# A nanobody against the helical face of a DUF2087 protein

A tyrosine stood on a helix of the target, a DUF2087 domain-containing protein from Microbacteriaceae, offering its ring beside a hydrophobic patch bordered by charged residues.

Target sequence: MSKFRPRDEYEALVYVIEFLARRHPAIDEDVIVGIVAEELERTSSVTVRSYIPELVERNTRRRLRDSVTPTAH

Starting nanobody: QVQLVESGGGLVRTGGSLRLSCAASGSVSSILSVKWYRQAPGLQREWIATIISGALTGYASSVEGRFTGSRENEETVYLYLNNLEPEDTAVYYCEVKKRGEDQRYWGQGTQVTVSS

Modelled complex:
Amino acid sequence: MSKFRPRDEYEALVYVIEFLARRHPAIDEDVIVGIVAEELERTSSVTVRSYIPELVERNTRRRLRDSVTPTAH
Amino acid sequence: QVQLVESGGGLVRTGGSLRLSCAASGSVSSILSVKWYRQAPGLQREWIATIISGALTGYASSVEGRFTGSRENEETVYLYLNNLEPEDTAVYYCEVKKRGEDQRYWGQGTQVTVSS
């Protein structure tokens, strides 16, 4: 059975969350988990799941980078 | 040091409900994820639910729609068991991963018995 089945997919996401939390120590981990959950939900219609954890990681990382903007307002 | 305790099991009639809890005690701990398993007599241990923080959950098809996990706080996670059936009779275990640690913690389990 592939590691990327739904249950294995959650285990992969635990590691994604840990990885992103270590890289972004100033960001609350619950914020990271919330974004991961949103990005995972956006993939609910995708049939081929082998790259879903990587896609979620990349999209979450992009959103984290954008949210740490030094906006003056 | 860290002690993991499941509780909330008991005897309930078919159609009834229970709330299981999974709590770390003995030190300050910060739960990242909880996995729930169950083991009925003569059967292999079965994964039933994963709760990551309070926002990301997954369930085995055998319990989806009937069981709901949620994080109460940094030290406690609940599993709500609804519309229970005799086939749900088992010892229920939680496995905890804390933030910043690779180690997994297991409790001794809590017995759920569903009578017809």

All structures were predicted, and every binding outcome was computed from them rather than measured. Numbering ran sequentially along each chain, following no antibody scheme.

The tyrosine was Tyr10, and the patch included Val14, Val33 and Ala37. The nanobody covered this surface mainly with Leu32 in its CDR1 loop and Ile52 and Leu56 in CDR2. Its Lys35, Lys97, Arg99 and Arg104 formed salt bridges with target glutamates. Each trial mutated the current lead, the best nanobody up to that point, and only improvements were carried forward.

## The CDR2 tip and the CDR3 flank

Trial 1 changed serine 53 to methionine, alanine 55 to tyrosine and aspartate 102 to tyrosine. In CDR2, Ser53 had rested on target Val33 and Ala55 had grazed Val33 and Ala37, while Asp102 in CDR3 had no regular partner. Predicted binding was reduced. No reliable binding arrangement emerged, possibly because the larger side chains crowded the loop tip.

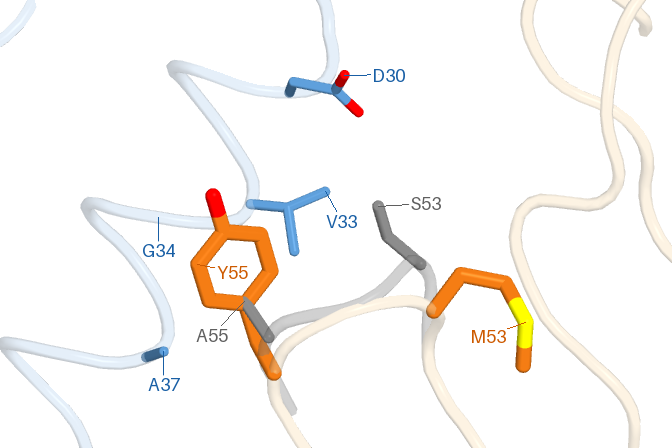
Alanine 55 to tyrosine and serine 53 to methionine near target Asp30, Val33, Gly34 and Ala37, with old side chains gray, new ones orange and target residues blue. Here and below, any dashes link polar atoms that lie close in one sampled model; the text follows the consensus of the predictions, so the two can differ.

Trial 2 changed arginine 104 to tyrosine, at a CDR3 position that had formed a salt bridge with target Glu11. Predicted binding was essentially unchanged. The tyrosine lay against Glu11 and hydrogen-bonded to it, which probably compensated for the charge pair.

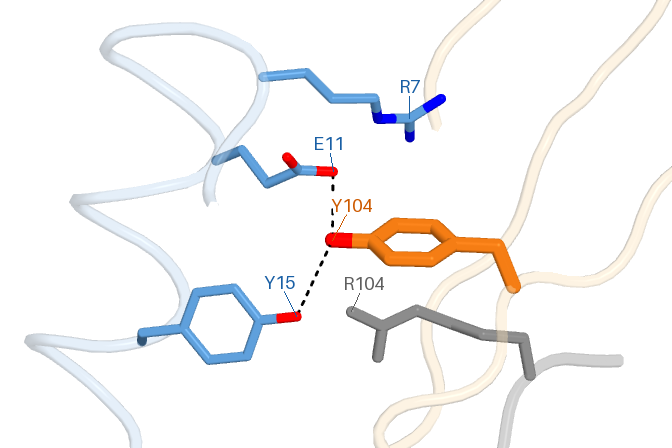
Arginine 104 to tyrosine beside target Arg7, Glu11 and Tyr15.

In trial 3, the mutation was alanine 55 to serine, where the methyl group had brushed target Val33 and Ala37. The variant scored above the starting design and became the current lead. Serine added a faint contact with target Gly34, and binder Leu56 reached target Leu13. A small polar group may have let the loop settle more comfortably.

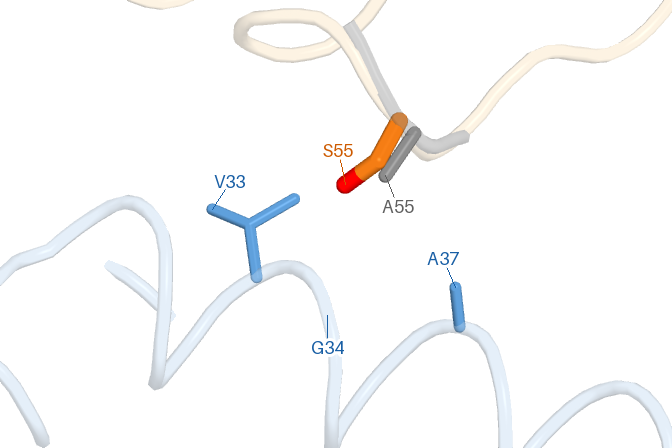
Alanine 55 to serine facing target Val33, Gly34 and Ala37.

Trial 4 changed glutamine 103 to glutamate, at a CDR3 position with no lasting target contact. It scored about level with the current lead. Glutamate found no partner either, and the loss of binder Leu56's contact with target Leu13 appeared to cost little.

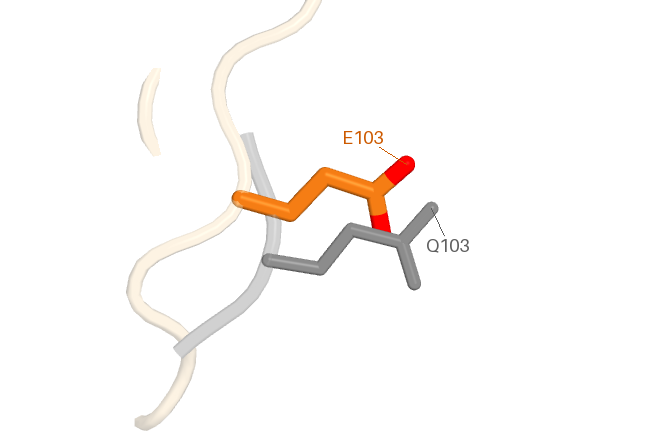
Glutamine 103 to glutamate, with no target residue near enough to draw.

## CDR2 between target Tyr10 and Asp30

Trial 5 changed glycine 58 to serine, where CDR2 had only skimmed target Tyr10. The predicted loss was large. Serine pressed against the ring, but binder Leu32 lost target Glu18 and binder Leu56 exchanged Leu13 for Tyr10. Even a small side chain may have shifted how the nanobody sat.

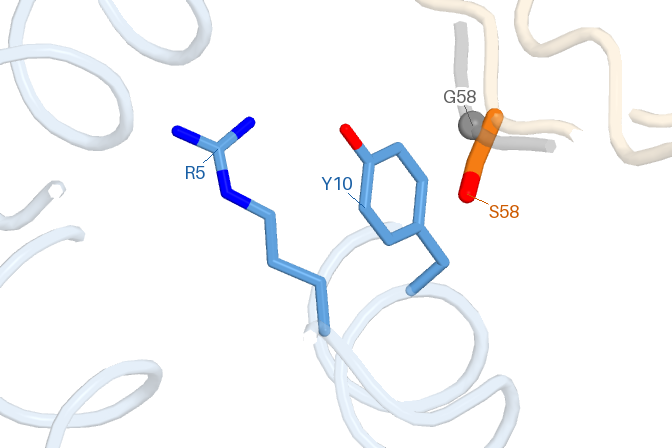
Glycine 58 to serine near target Arg5 and Tyr10.

Trial 6 combined serine 53 to alanine, serine 55 to proline and glycine 100 to threonine. Ser53 had hydrogen-bonded to target Asp30, Ser55 had grazed the same helix, and the Gly100 backbone had bonded to target Glu18. Predicted affinity was far lower. The nanobody could not be placed with confidence, so contacts offered no explanation.

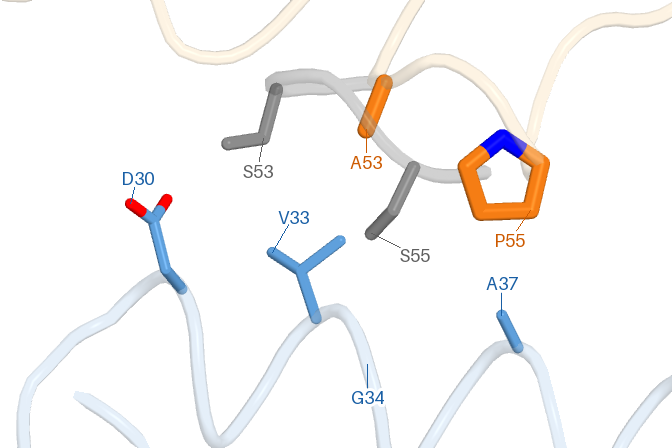
Serine 55 to proline and serine 53 to alanine near target Asp30, Val33 and Ala37.

Trial 7 changed glycine 58 to asparagine, again at the light contact with target Tyr10. The design scored below the current lead. Asparagine nevertheless leaned on target Arg5 and Tyr10 and hydrogen-bonded to the Arg5 backbone. Glycine's compactness or backbone freedom was probably worth more than these contacts.

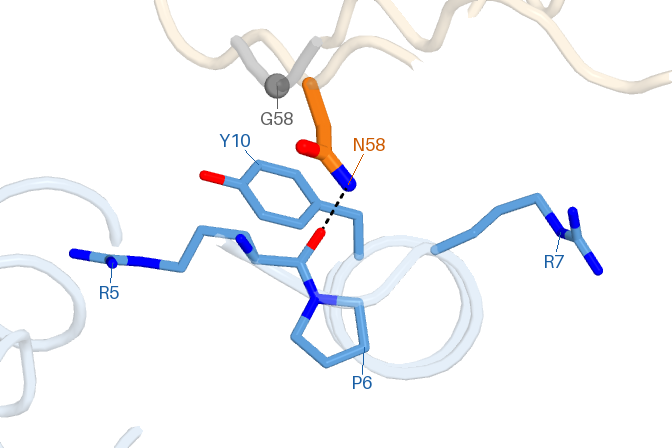
Glycine 58 to asparagine beside target Arg5, Pro6, Arg7 and Tyr10.

Trial 8 changed serine 53 to phenylalanine, replacing a residue that had bonded to target Asp30 and rested on Val33. The mutation was predicted to destabilize the complex. The ring made no hydrogen bond and scarcely met Val33, while binder Ile52 traded target Tyr10 for Ile17. There was apparently no pocket for it.

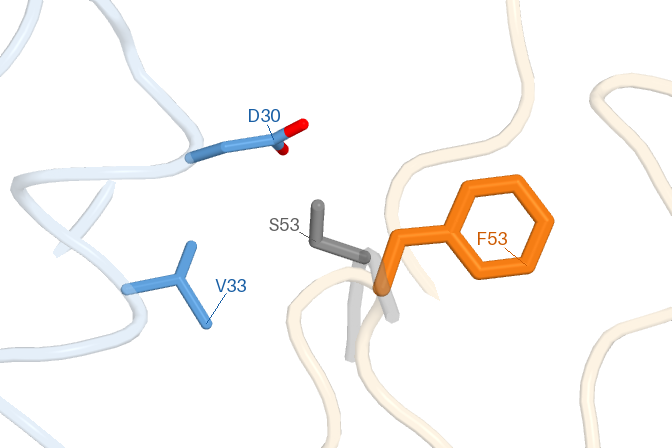
Serine 53 to phenylalanine opposite target Asp30 and Val33.

Trial 9 paired serine 53 to glycine, at that same Asp30 and Val33 contact, with glutamine 103 to glutamate, outside the interface. Predicted binding was improved, and both mutations entered the current lead. Gly53 touched the target only lightly, but the neighboring Gly54 backbone now hydrogen-bonded to target Asp30. Since Glu103 alone had been neutral, glycine was the likelier cause, perhaps allowing the backbone a closer approach.

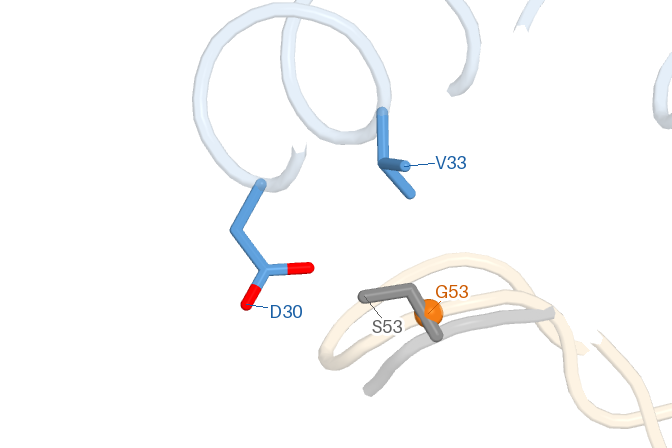
Serine 53 to glycine opposite target Asp30 and Val33.

## The loops around target Val14 and Val33

Trial 10 changed serine 33 to tyrosine in CDR1 and serine 55 to proline in CDR2. The first serine had brushed target Val14, and the second the helix from Asp30 to Ala37. The pair scored far below the current lead. Tyrosine settled on Val14 and proline on Ala37, but target Asp30 lost both its bond to binder Gly54 and a salt bridge to framework Arg71. Proline may have distorted the turn, although its effect was not isolated.

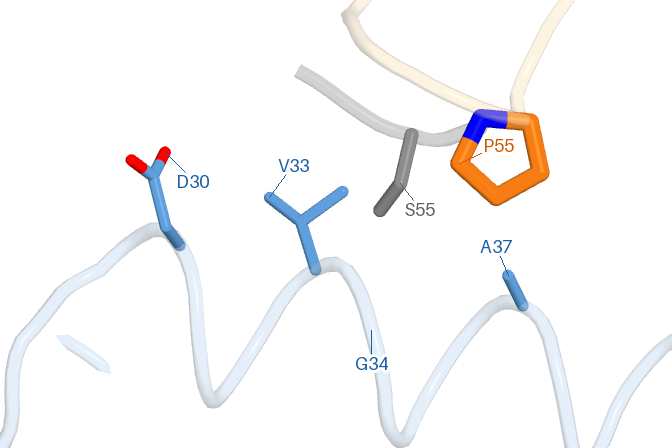
Serine 55 to proline against target Asp30, Val33, Gly34 and Ala37.

Trial 11 combined leucine 32 to proline, serine 33 to asparagine and glutamate 101 to tyrosine. Leu32 had covered target Val14 and Glu18, which Ser33 and Glu101 respectively grazed. A predicted loss followed. Asn33 met Val14, but Pro32 only skimmed target Glu29 and Tyr101 had no steady partner. Removing leucine's packing was one plausible cause.

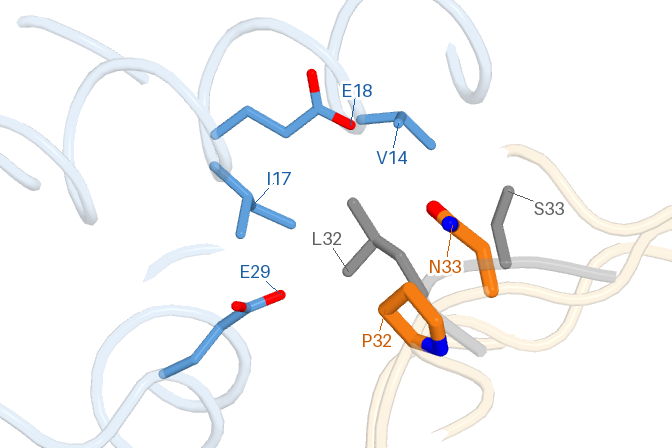
Leucine 32 to proline and serine 33 to asparagine near target Val14, Glu18 and Glu29.

Trial 12 changed glycine 53 to threonine, serine 55 to valine and lysine 98 to valine. The first two had lain lightly around target Asp30 and Val33, and Lys98 had brushed Glu18. Predicted binding was sharply reduced. Thr53 pressed on Val33, Val55 made only faint contacts and Val98 made no lasting ones. Binder Gly54 lost its Asp30 bond, suggesting that branched side chains fitted the turn poorly.

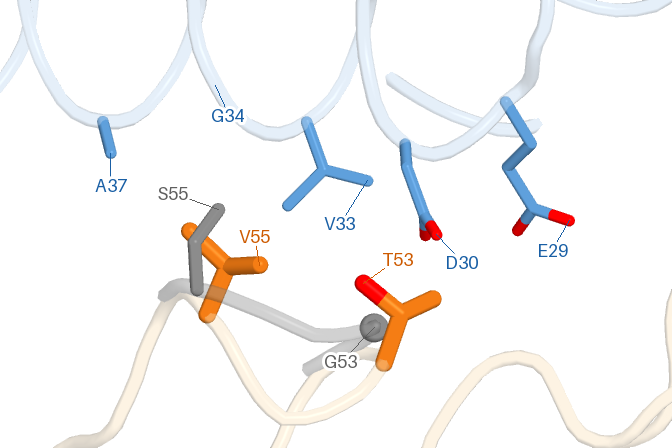
Serine 55 to valine and glycine 53 to threonine near target Asp30, Val33 and Ala37.

Trial 13 joined serine 55 to isoleucine, at the same glancing contact, with arginine 99 to histidine, at a CDR3 salt bridge to target Glu29. Predicted affinity was lower. Ile55 packed against target Val33 and His99 against Glu29, but the salt bridge and the Gly54 backbone bond disappeared. Either loss could have contributed.

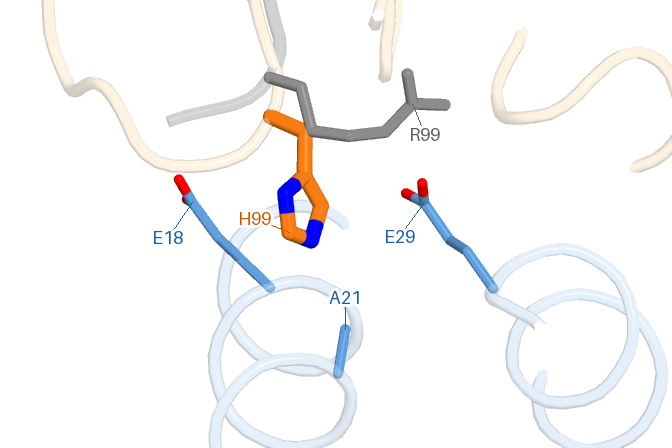
Arginine 99 to histidine near target Glu18, Ala21 and Glu29.

Trial 14 changed glycine 54 to arginine and leucine 56 to phenylalanine. Gly54 had bonded to target Asp30, and Leu56 had rested on Ala37. Predicted affinity hardly moved. Phenylalanine spread across target Tyr10, Leu13, Val33, Val36, Ala37 and Leu40, while Arg54 touched Asp30 without the backbone bond. Broader hydrophobic packing may have offset that polar loss.

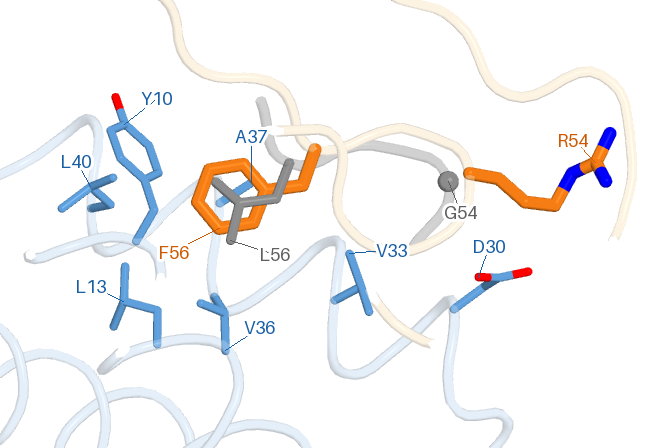
Leucine 56 to phenylalanine and glycine 54 to arginine among target Tyr10, Asp30, Ala37 and Leu40.

## The charged rim of the site

Trial 15 combined valine 28 to serine, serine 33 to leucine and arginine 104 to tyrosine. Val28 had no regular partner, Ser33 had grazed target Val14, and Arg104 had engaged Glu11 and Tyr15. The result was a predicted gain, and all three were kept. Ser28 stayed unengaged, Leu33 packed against Val14 and Tyr104 against Glu11, while binder Leu56 reached target Tyr10 and Val36. Tyr104 had been neutral in an earlier background, so better burial of Val14 was a reasonable but unproven explanation.

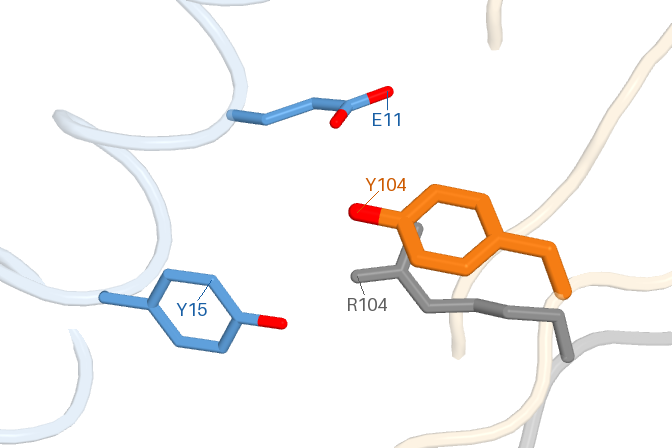
Arginine 104 to tyrosine beside target Glu11 and Tyr15.

Trial 16 changed lysine 35 to tyrosine in CDR1 and glycine 100 to asparagine in CDR3. Lys35 had paired with target Glu11 while lying near the positive Arg7, and the Gly100 backbone had bonded to Glu18. Together the mutations were predicted to stabilize the complex, and the variant became the current lead. Tyr35 lay against target Arg7 and Asp8, hydrogen-bonding to the latter. Asn100 kept the backbone bond, packed against Glu18 and bonded to target Arg22. Relief of charge repulsion and the added hydrogen bonds could both have helped.

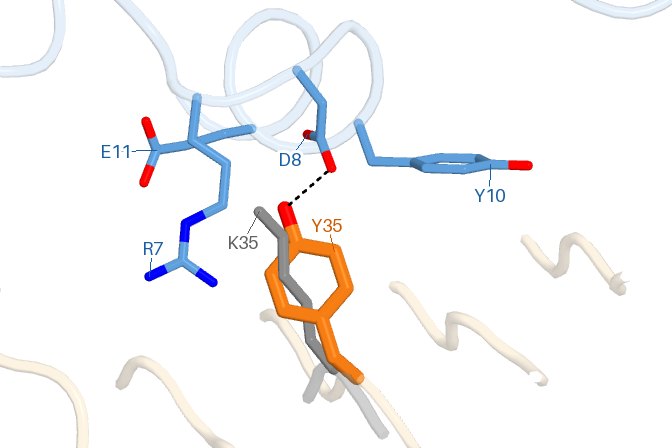
Lysine 35 to tyrosine among target Arg7, Asp8, Tyr10 and Glu11.

Trial 17 changed glycine 58 to threonine, beside target Tyr10, and asparagine 100 to arginine, at the contact with Glu18 and Arg22. The variant scored below the current lead. Thr58 hydrogen-bonded to Tyr10, but binder Trp47 and Leu56 lost that ring. Arg100 kept only the backbone bond, and binder Lys97 lost its salt bridge to Glu18. Either mutation might have been responsible.

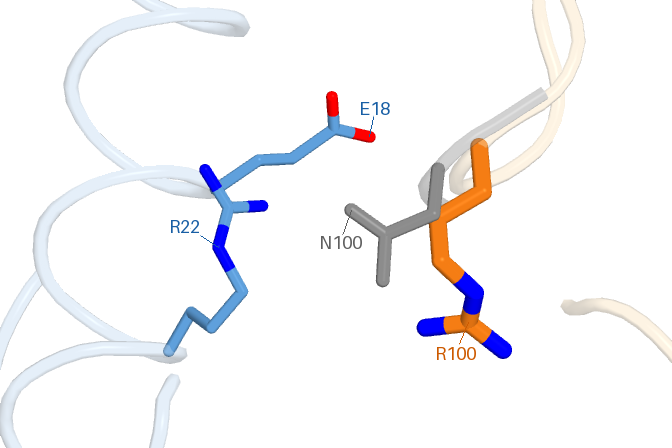
Asparagine 100 to arginine near target Glu18 and Arg22.

Trial 18 changed glycine 53 to arginine and glycine 54 to glutamate. Gly53 had skimmed target Asp30 and Val33, and Gly54 had bonded to Asp30. Predicted affinity was much lower. Arg53 formed salt bridges with target Glu29 and Asp30, yet Glu54 held no contact and binder Leu56 left target Tyr10 and Val36. The new charge pairs probably could not repay disruption of the glycine turn.

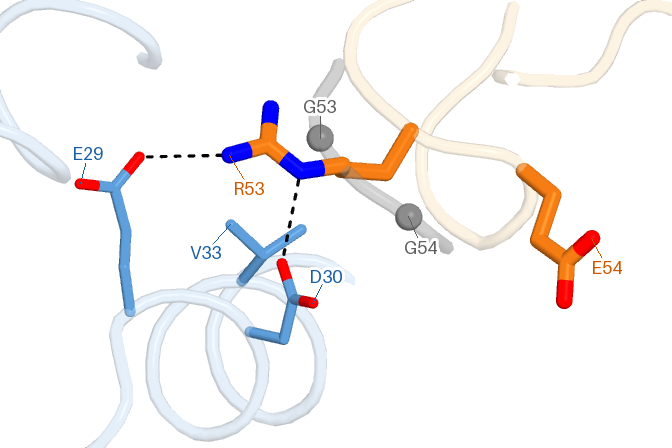
Glycine 53 to arginine and glycine 54 to glutamate facing target Glu29, Asp30 and Val33.

## The whole interface

The best design came from trial 16. It scored far above the starting nanobody, and its interface was predicted with confidence.

Final nanobody: QVQLVESGGGLVRTGGSLRLSCAASGSSSSILLVYWYRQAPGLQREWIATIIGGSLTGYASSVEGRFTGSRENEETVYLYLNNLEPEDTAVYYCEVKKRNEDEYYWGQGTQVTVSS

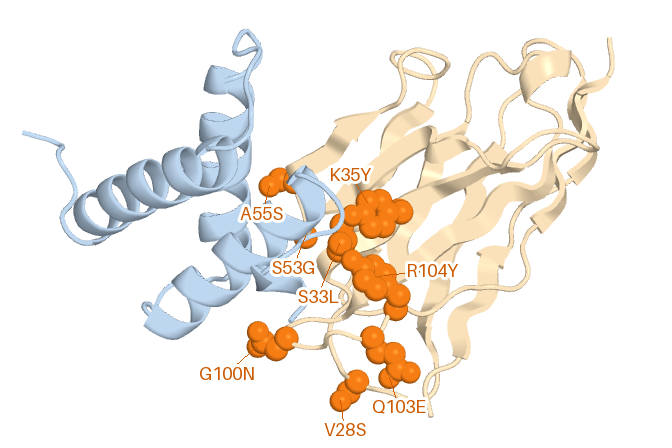
The final complex, with the target pale blue, the binder pale orange and side chains that differ from the start as orange spheres.

The predictions favored a hydrophobic center, with binder Leu32, Leu33 and Ile52 over target Val14, and binder Trp47, Thr50, Ile52 and Leu56 around target Tyr10. Leu56 also covered target Val36, Ala37 and Leu40.

At the rim, the favored design matched charges, pairing binder Arg71, Glu95, Lys97 and Arg99 with target Asp30, Arg7, Glu18 and Glu29, respectively. Where opposite target charges lay close together, it used neutral hydrogen-bonding side chains: Tyr35, Asn100 and Tyr104.

In CDR2, the predictions favored glycine at 53, 54 and 58 and serine at 55, with the backbone bonded to target Asp30. They disfavored every side chain tried at 58, phenylalanine at 53, and combinations that put bulk or proline at 55 or removed Leu32 or Arg99. Extra contacts at one residue often brought no predicted gain when its neighbors lost theirs.